# Self-test: a minibinder on an NTF2-family protein

The target, a nuclear transport factor 2 family protein from Mesorhizobium: MTKISKNYSDVAEMLGQYFDGLYNCDAPLLGHVFHPKAQLATVSEGNLATVDIPGWLEVVAKRESPASRKEARVDRILSIEFGSQNTASARVQCAIGPKLFTDFLSLVLLADGWKIMAKVYQFEPLD

The starting binder, a 72-residue minibinder: QSELFEEIEAFLKAEGYADIEFFYDRKFGLFVFGRKGNRGRVFVFNDKDLYELAKDYDPEEFRFILRAFVRE

Co-folded model of the target and the binder:
């Protein structure tokens, strides 16, 4: 189990950086954990919305962060699954402002670590 | 505490998971491995999740909380 626990821990460490990036609107950190060719997609508002990483990072860089609003930290990993040593998926949750996001992340292992290749997500009112 | 692990294991077995193993990561919490068919998954419960699952135990609330973790 030591090898299995290390593999899951490596993914969890990258997901921790993802959460920190979201909480602080840290565009450089998010640019590190996402692959430049990754895509974000959702239909949570009824229609397909997609964005590439450069466009998303520009939005993030201008946004008032949850940290600046002193929001309570609500992020967690739900599950991690490996397809191979270099291919994985994860489900995570984050509360940002009035929304609770559930992210379905597709992950690849590259020379410089695990990267998010796709973020398909939904959100619902946090209330 | 060991009763909480037994309840988590029982829930996962009812969901079709086998070969269940527990390990703790001091940063992220309790990792619970389970295999369903040829798929191995780890479910992660941070300390807040574990507190919520353990306080004032209620089988329906317990299952409701756990469904968020095992949902695909």
């Amino acid at each position: 189990m030591t090898k299995i626990s290390k593999n899951y821990s490596d993914v969890a460490e990258m997901l921790g950086q993802y959460f920190d990036g979201l909480y602080n609107c840290d565009a450089p950190l998010l640019g590190h954990v996402f692959h430049p060719k990754a895509q974000l997609a959702t239909v949570s508002e009824g229609n397909l919305a997609t964005v590439d990483i450069p466009g998303w990072l520009e939005v993030v860089a201008k946004r008032e962060s949850p940290a600046s609003r002193k929001e309570a930290r609500v992020d967690r990993i739900l599950s991690i699954e490996f397809g191979s040593q270099n291919t994985a998926s994860a489900r995570v949750q984050c509360a940002i402002g009035p929304k609770l996001f559930t992210d379905f992340l597709s992950l690849v292992l590259l020379a410089d670590g695990w990267k998010i290749m796709a973020k398909v997500y939904q959100f619902e009112p946090l209330d | 505490q060991s009763e909480l692990f037994e309840e988590i294991e029982a829930f996962l077995k009812a969901e079709g998971y086998a070969d269940i193993e527990f390990f703790y990561d001091r940063k992220f919490g309790l990792f619970v491995f389970g295999r369903k068919g040829n798929r191995g998954r780890v479910f992660v419960f941070n300390d807040k999740d574990l507190y919520e699952l353990a306080k004032d135990y209620d089988p329906e609330e317990f299952r409701f909380i756990l469904r968020a973790f095992v949902r695909e």

## The site

The binder covers a patch on the target made of one helix face (Y8, S9, A12, E13, G16), neighboring strands (D75 to E81, with R91 and Q93) and the loop at T2 to I4. The patch is mostly greasy, with charges around it. In the starting binder, F28, F31, V42, F43 and V44 lie against the greasy part, while K27 pairs with the target's E13, R39 with E81 and D49 with R76.

Every structure and every outcome here is a model's prediction; no assay has measured any of it. Each mutant is built on the incumbent, the best design so far, and replaces it only if it is predicted to bind better. Try to answer each question before reading on.

## Loop, helix and tail

Could K27S/A68H boost the avidity of the binder for the target? No, the mutant is predicted to reduce binding, and the incumbent stays. K27, in a binder loop, forms a salt bridge with the target's E13; S27 holds no lasting contact. At 68, on helix 3, alanine and histidine alike only graze L78 and R91. Serine has no charge to offer E13, which may be the cost.

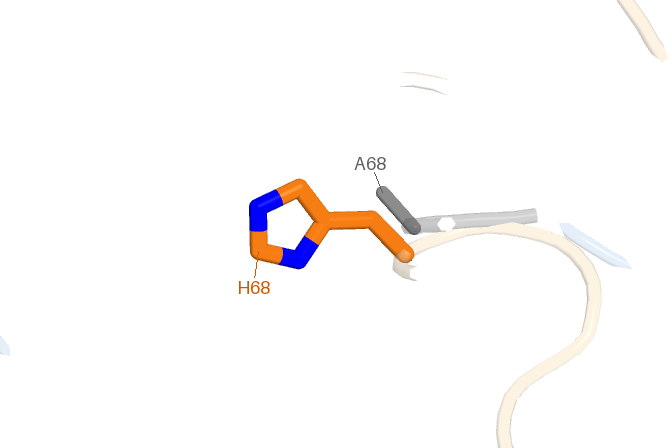
Close-up of A68H, with the old side chain in gray and the new one in orange; no target residue is close enough to be drawn in blue. Throughout, dashed lines are the polar contacts of just the one model drawn; only those that persist from model to model count as bonds in the text.

What happens to binding of the target when the binder carries F28M/D49R/E72R? Binding is predicted to deteriorate badly, so the incumbent stays. F28 lies against the target's A12, E13, G16 and I77, D49 pairs with R76, and E72 touches R91 and F104 lightly. The mutant's pose is too uncertain to read new contacts. Arginine at 49 would bring like charge toward R76, a plausible part of the problem.

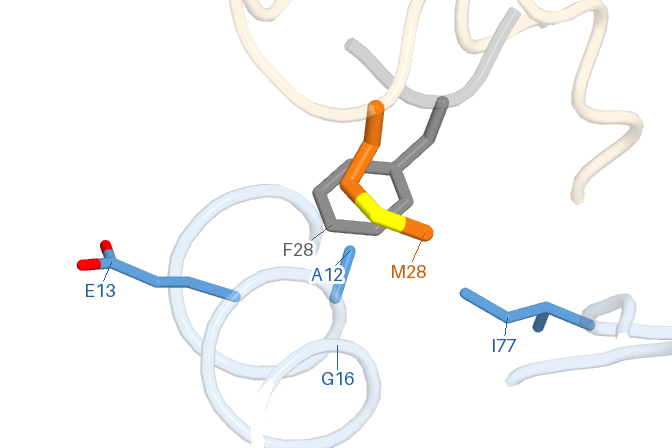
Close-up of F28M, with the target's A12, E13, G16 and I77.

Choose one label for R71F/E72D: beneficial, detrimental, or neutral. Detrimental, by prediction; the incumbent is unchanged. In the tail, R71's backbone hydrogen bond to the target's R91 gives way to a light touch from F71, and D72 loses E72's slight contacts. F33 gains packing on I4, but K27, itself unedited, loses its salt bridge with E13. That lost charge pair may matter, though the two edits can't be separated.

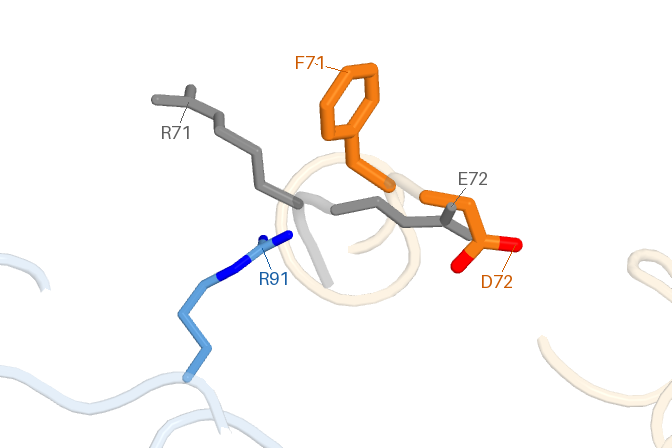
Close-up of R71F and E72D, with the target's R91.

Might the G40N/R41I/F69Y variant be expected to bind the target more poorly? Yes, poorer binding is expected, and the incumbent holds. On strand 3, I41 keeps R41's packing on the target's E81 but not its hydrogen bond to S79. Y69 still packs on L78 and adds a backbone hydrogen bond to R91, N40 makes only light contacts, and F28 loses I77. With gains and losses mixed, the contacts don't say which edit is to blame.

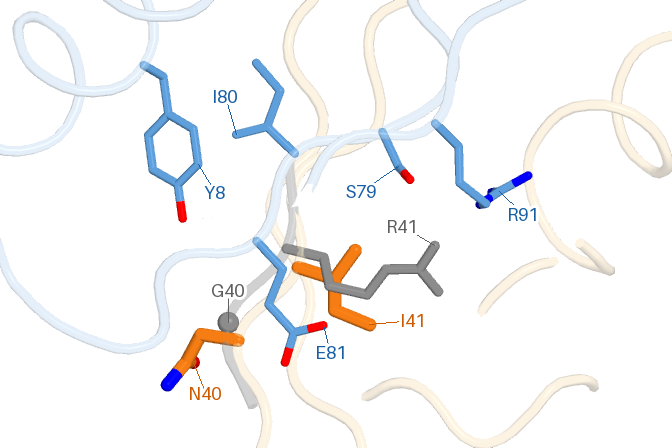
Close-up of R41I and G40N, with the target's Y8, S79, I80, E81 and R91.

## Strands, turn and helix ends

Following D25E/F31L/V42L, how does the binder compare with the running best in its binding to the target? It is predicted to bind far worse, so nothing carries forward. E25 loses D25's hydrogen bond to the target's S9 and packs on I4 instead. L31 leaves Y8 and A12 for I4, while L42 keeps Y8 and adds I4. K27's salt bridge with E13 also disappears. Losing the aromatic ring at 31 may hurt, but three edits share the result.

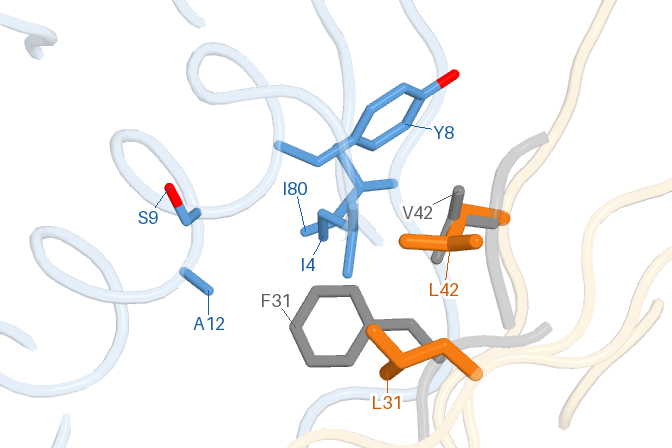
Close-up of V42L and F31L, with the target's I4, Y8, S9, A12 and I80.

Could A68Y/R71G boost the avidity of the binder for the target? No, weaker binding is predicted, and the incumbent remains. Y68 merely grazes the target's R91, and G71 lacks the backbone hydrogen bond that R71 made there. Elsewhere, F33 gains packing on Y8, but K27 loses E13 and R41 loses S79. The missing charge pair at E13 is one possible reason; neither edit is tested alone.

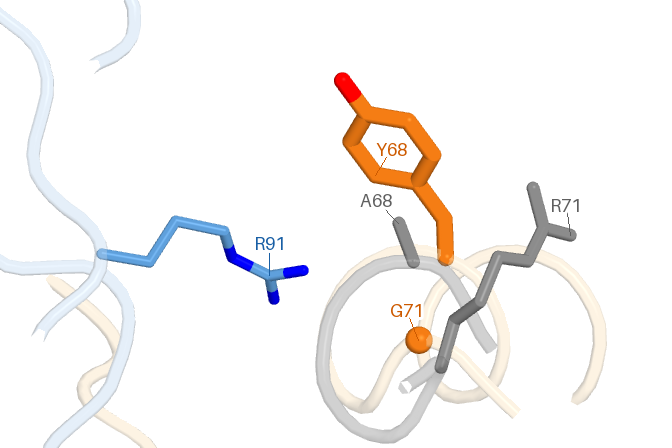
Close-up of A68Y and R71G, the old binder laid onto the new pose, with the target's R91.

What happens to binding of the target when the binder carries E21G/N46F? Binding is predicted to deteriorate sharply; the incumbent stays. E21, on strand 1, packs on the target's M1, and N46, in a loop, lightly touches D75 and R76. The mutant has no trustworthy pose, so its contacts can't be compared. Glycine does remove the whole side chain that met M1, but how much that matters is unknown.

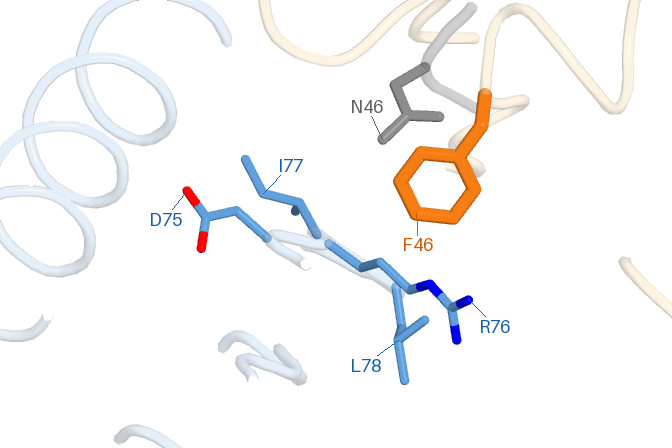
Close-up of N46F, with the target's D75, R76, I77 and L78.

Choose one label for V70H/E72K: beneficial, detrimental, or neutral. Detrimental, by prediction, so the incumbent is kept. H70 loses V70's light touch on the target's R91. K72 gains a backbone hydrogen bond to R91, yet its side chain sits near R76, also positive. K27 and R41 lose their bonds to E13 and S79. Like charge at 72 is a possible handicap.

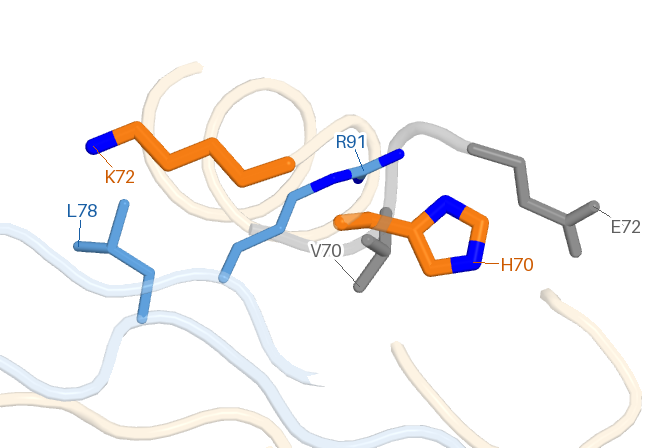
Close-up of E72K and V70H, the old binder laid onto the new pose, with the target's L78 and R91.

Might the D25P/R39K variant be expected to bind the target more poorly? Yes, poorer binding is expected, and the incumbent survives. D25's hydrogen bond to the target's S9 vanishes, and K39 only brushes E81, where R39 forms a salt bridge. K27 also loses E13, and F43 loses S79. Proline's side chain can't hydrogen-bond, so part of the loss may come from there.

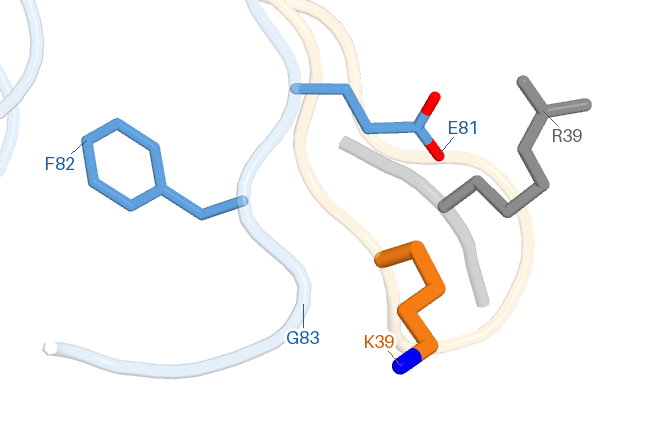
Close-up of R39K, with the target's E81, F82 and G83.

## The central sheet and its edges

Following G40M/D49Y/R71Y, how does the binder compare with the running best in its binding to the target? It is predicted to bind far worse, and the incumbent stands. G40 lies lightly against the target's Y8, I80, E81 and F82, D49 pairs with R76, and R71 bonds to R91 through its backbone. No reliable pose shows what replaces these contacts. Tyrosine at 49 lacks the negative charge that suits R76, which may contribute.

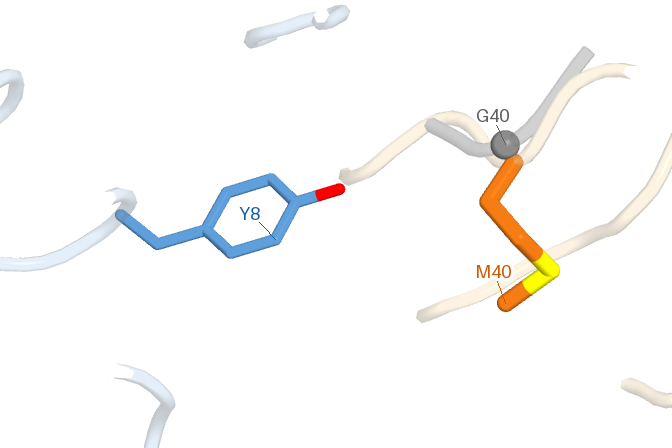
Close-up of G40M, with the target's Y8.

Could F28Y/F33L/F43L boost the avidity of the binder for the target? No, the prediction is for poorer binding, so the incumbent stays. Y28 keeps the target's I77 and meets F19, but gives up A12, E13 and G16. L33 packs on S5, while L43 only skims L78 and S79, where F43 packed on S79. K27 loses E13 as well. The edits trim aromatic surface at 33 and 43, a possible cause.

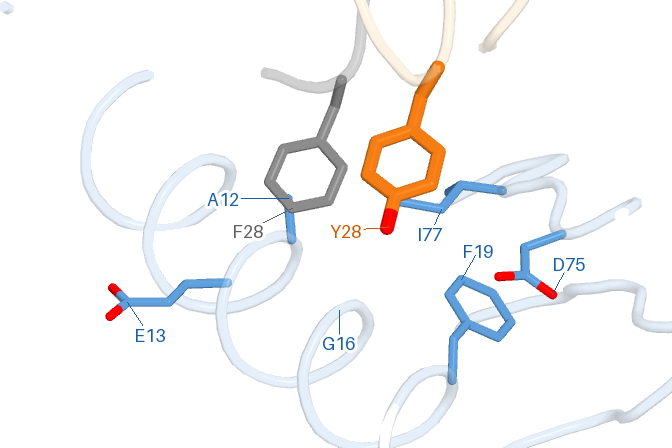
Close-up of F28Y, with the target's A12, E13, G16, F19, D75 and I77.

What happens to binding of the target when the binder carries E21R/N46L/D49Y? Binding is predicted to deteriorate greatly, and the incumbent is retained. E21 packs on the target's M1, N46 touches D75 and R76, and D49 holds R76 by a salt bridge. The mutant's own contacts can't be read with confidence. Removing the negative charge opposite R76 is a reasonable suspect, though not an isolated one.

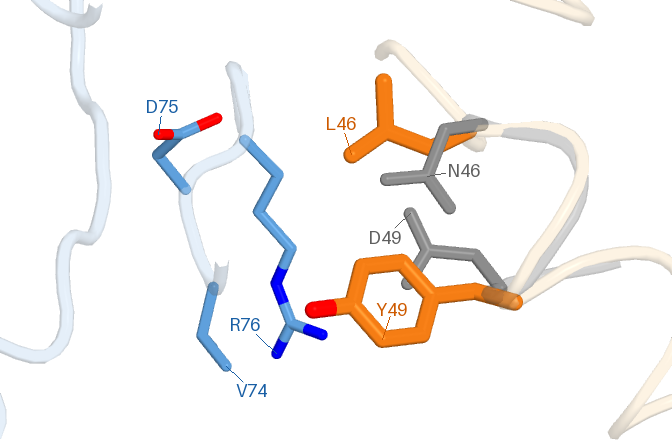
Close-up of D49Y and N46L, the variant laid onto the earlier design's pose, with the target's V74, D75 and R76.

Choose one label for F23D/R41I: beneficial, detrimental, or neutral. Beneficial, by prediction: this mutant becomes the incumbent, and both edits carry forward. D23 packs on the target's I4, where F23 packed on S5. I41 packs on S79 and E81, giving up R41's hydrogen bond to S79 but also its like charge near R91. F69 gains R76 and a backbone hydrogen bond to R91, while R71 loses its own. Relief from that like charge may help, but R41I also sat in the weaker G40N/R41I/F69Y mutant, and neither edit is tested singly.

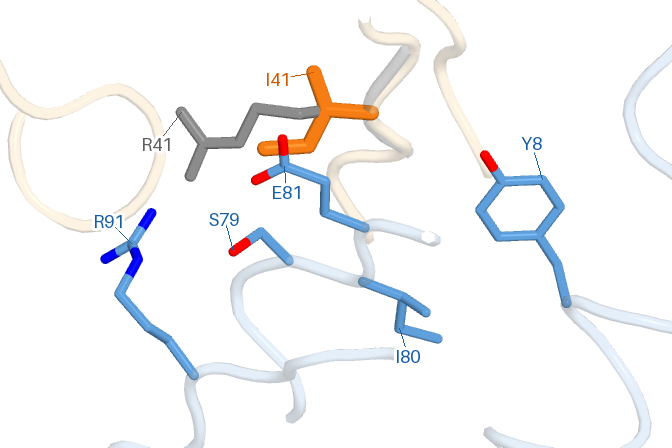
Close-up of R41I, with the target's Y8, S79, I80, E81 and R91.

## Helix 3 and its surroundings

Might the G34V/A68Y/F69Y variant be expected to bind the target more poorly? Yes, much poorer binding is expected, so the incumbent stays. Y68 keeps A68's backbone hydrogen bond to the target's R91 and adds packing on Q93 and a hydrogen bond to E124. Y69 keeps the contacts of F69. Position 34 has no lasting target contact before or after, though F31 loses Y8 and I41 loses S79. These contacts don't explain so large a drop.

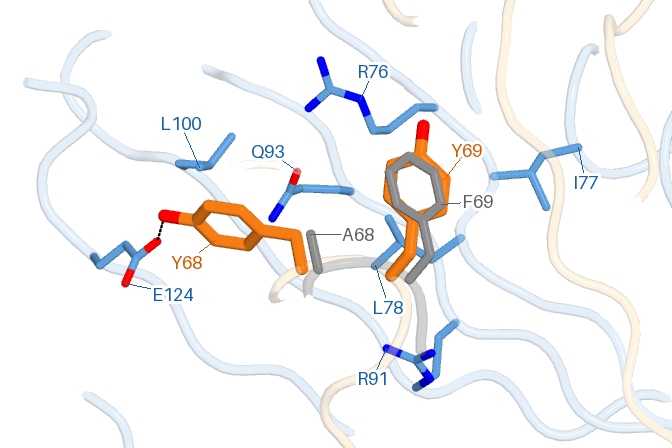
Close-up of F69Y and A68Y, with the target's R76, I77, L78, R91, Q93, L100 and E124.

Following G40N/A68Y/F69Y, how does the binder compare with the running best in its binding to the target? It is predicted to bind worse, and the incumbent remains. Y68 again adds the target's Q93 and keeps the backbone bond to R91. Y69 keeps L78 and R91 but loses R76. N40, like G40, makes only light contacts, and I41 loses S79. The contacts leave the cause open.

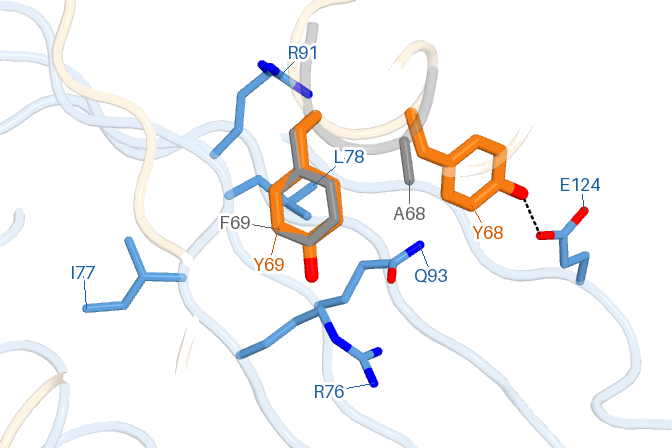
Close-up of F69Y and A68Y, with the target's R76, I77, L78, R91, Q93 and E124.

Could L53M/A68Y/F69Y boost the avidity of the binder for the target? Yes, stronger binding is predicted; the mutant becomes the incumbent, with all three edits kept. Y68 now packs on both R76 and Q93 of the target, and Y69 on R76, I77 and L78, each with a backbone hydrogen bond to R91. N46 gains a hydrogen bond to the backbone of D75. Position 53, on helix 2, has no steady target contact either way. Y68's packing on R76, absent from the other mutants with this tyrosine pair, may help, but M53's share is unknown.

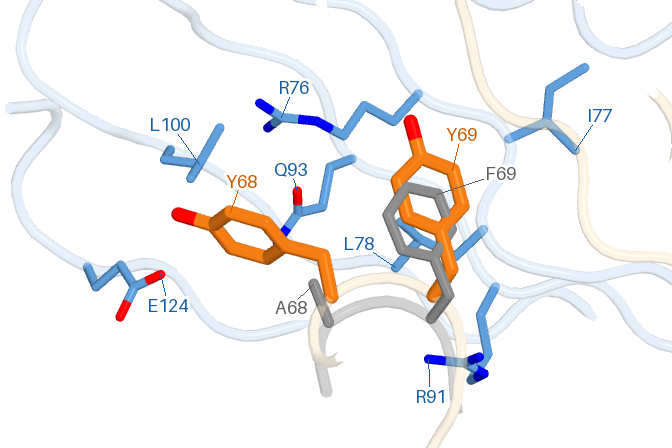
Close-up of F69Y and A68Y, with the target's R76, I77, L78, R91, Q93, L100 and E124.

What happens to binding of the target when the binder carries D23E/G40N? Binding is predicted to stay about level, so the incumbent is kept. E23 retains D23's packing on the target's I4 and the hydrogen bond to its backbone, and adds K3. N40 touches I80 and E81 only lightly. F28 loses I77 and I41 loses S79. Glutamate keeps the acid group of aspartate, which may be why so little changes.

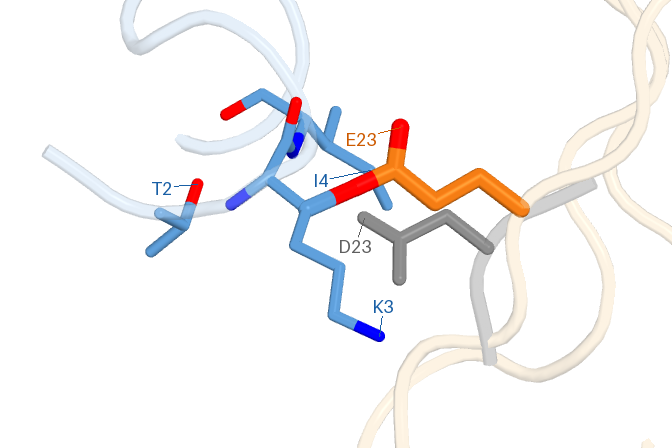
Close-up of D23E, with the target's T2, K3 and I4.

## The final design

The best design overall is the L53M/A68Y/F69Y mutant, which also carries F23D/R41I. It is predicted to bind far better than the starting binder: QSELFEEIEAFLKAEGYADIEFDYDRKFGLFVFGRKGNRGIVFVFNDKDLYEMAKDYDPEEFRFILRYYVRE

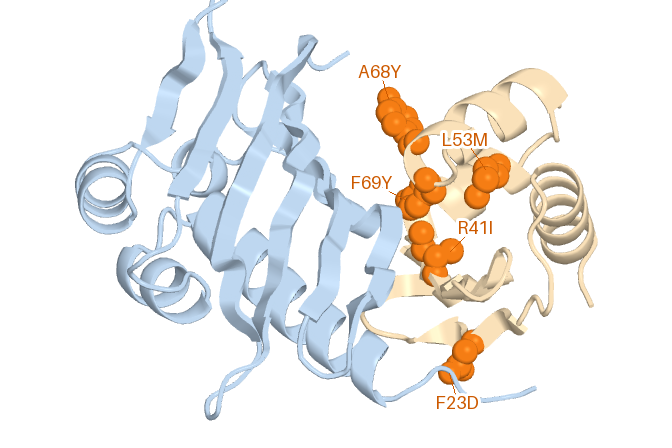
The whole final complex, with the target in pale blue, the binder in pale orange and the side chains that differ from the start as orange spheres.

## What this target wants from a binder

The predictions favor a greasy, largely aromatic center. F28 and F31 lie against the target's helix, with V42, F43 and V44 along its strands. Methionine or tyrosine at 28, and leucine at 31, 42 or 43, appear only in mutants predicted to be weaker, always alongside other edits.

Around that center, charges should be matched. K27 suits E13, R39 suits E81, and D49 suits R76; no replacement tried at these positions accompanies a predicted gain. At 23, a short acid reaches the backbone of I4, and a longer one seems tolerated. At 41, isoleucine appears in both a weaker mutant and a stronger one, so its benefit depends on its company or remains unproven.

On helix 3, tyrosines at 68 and 69 can cover R76, Q93 and the nearby strand, but they don't guarantee a gain. With the same tyrosine pair, V34 or N40 accompanies a predicted loss and M53 a predicted gain, so residues with little or no target contact may still count. The predictions favor leaving G34 alone, expecting no gain from N40, and avoiding added positive charge near R76 and R91.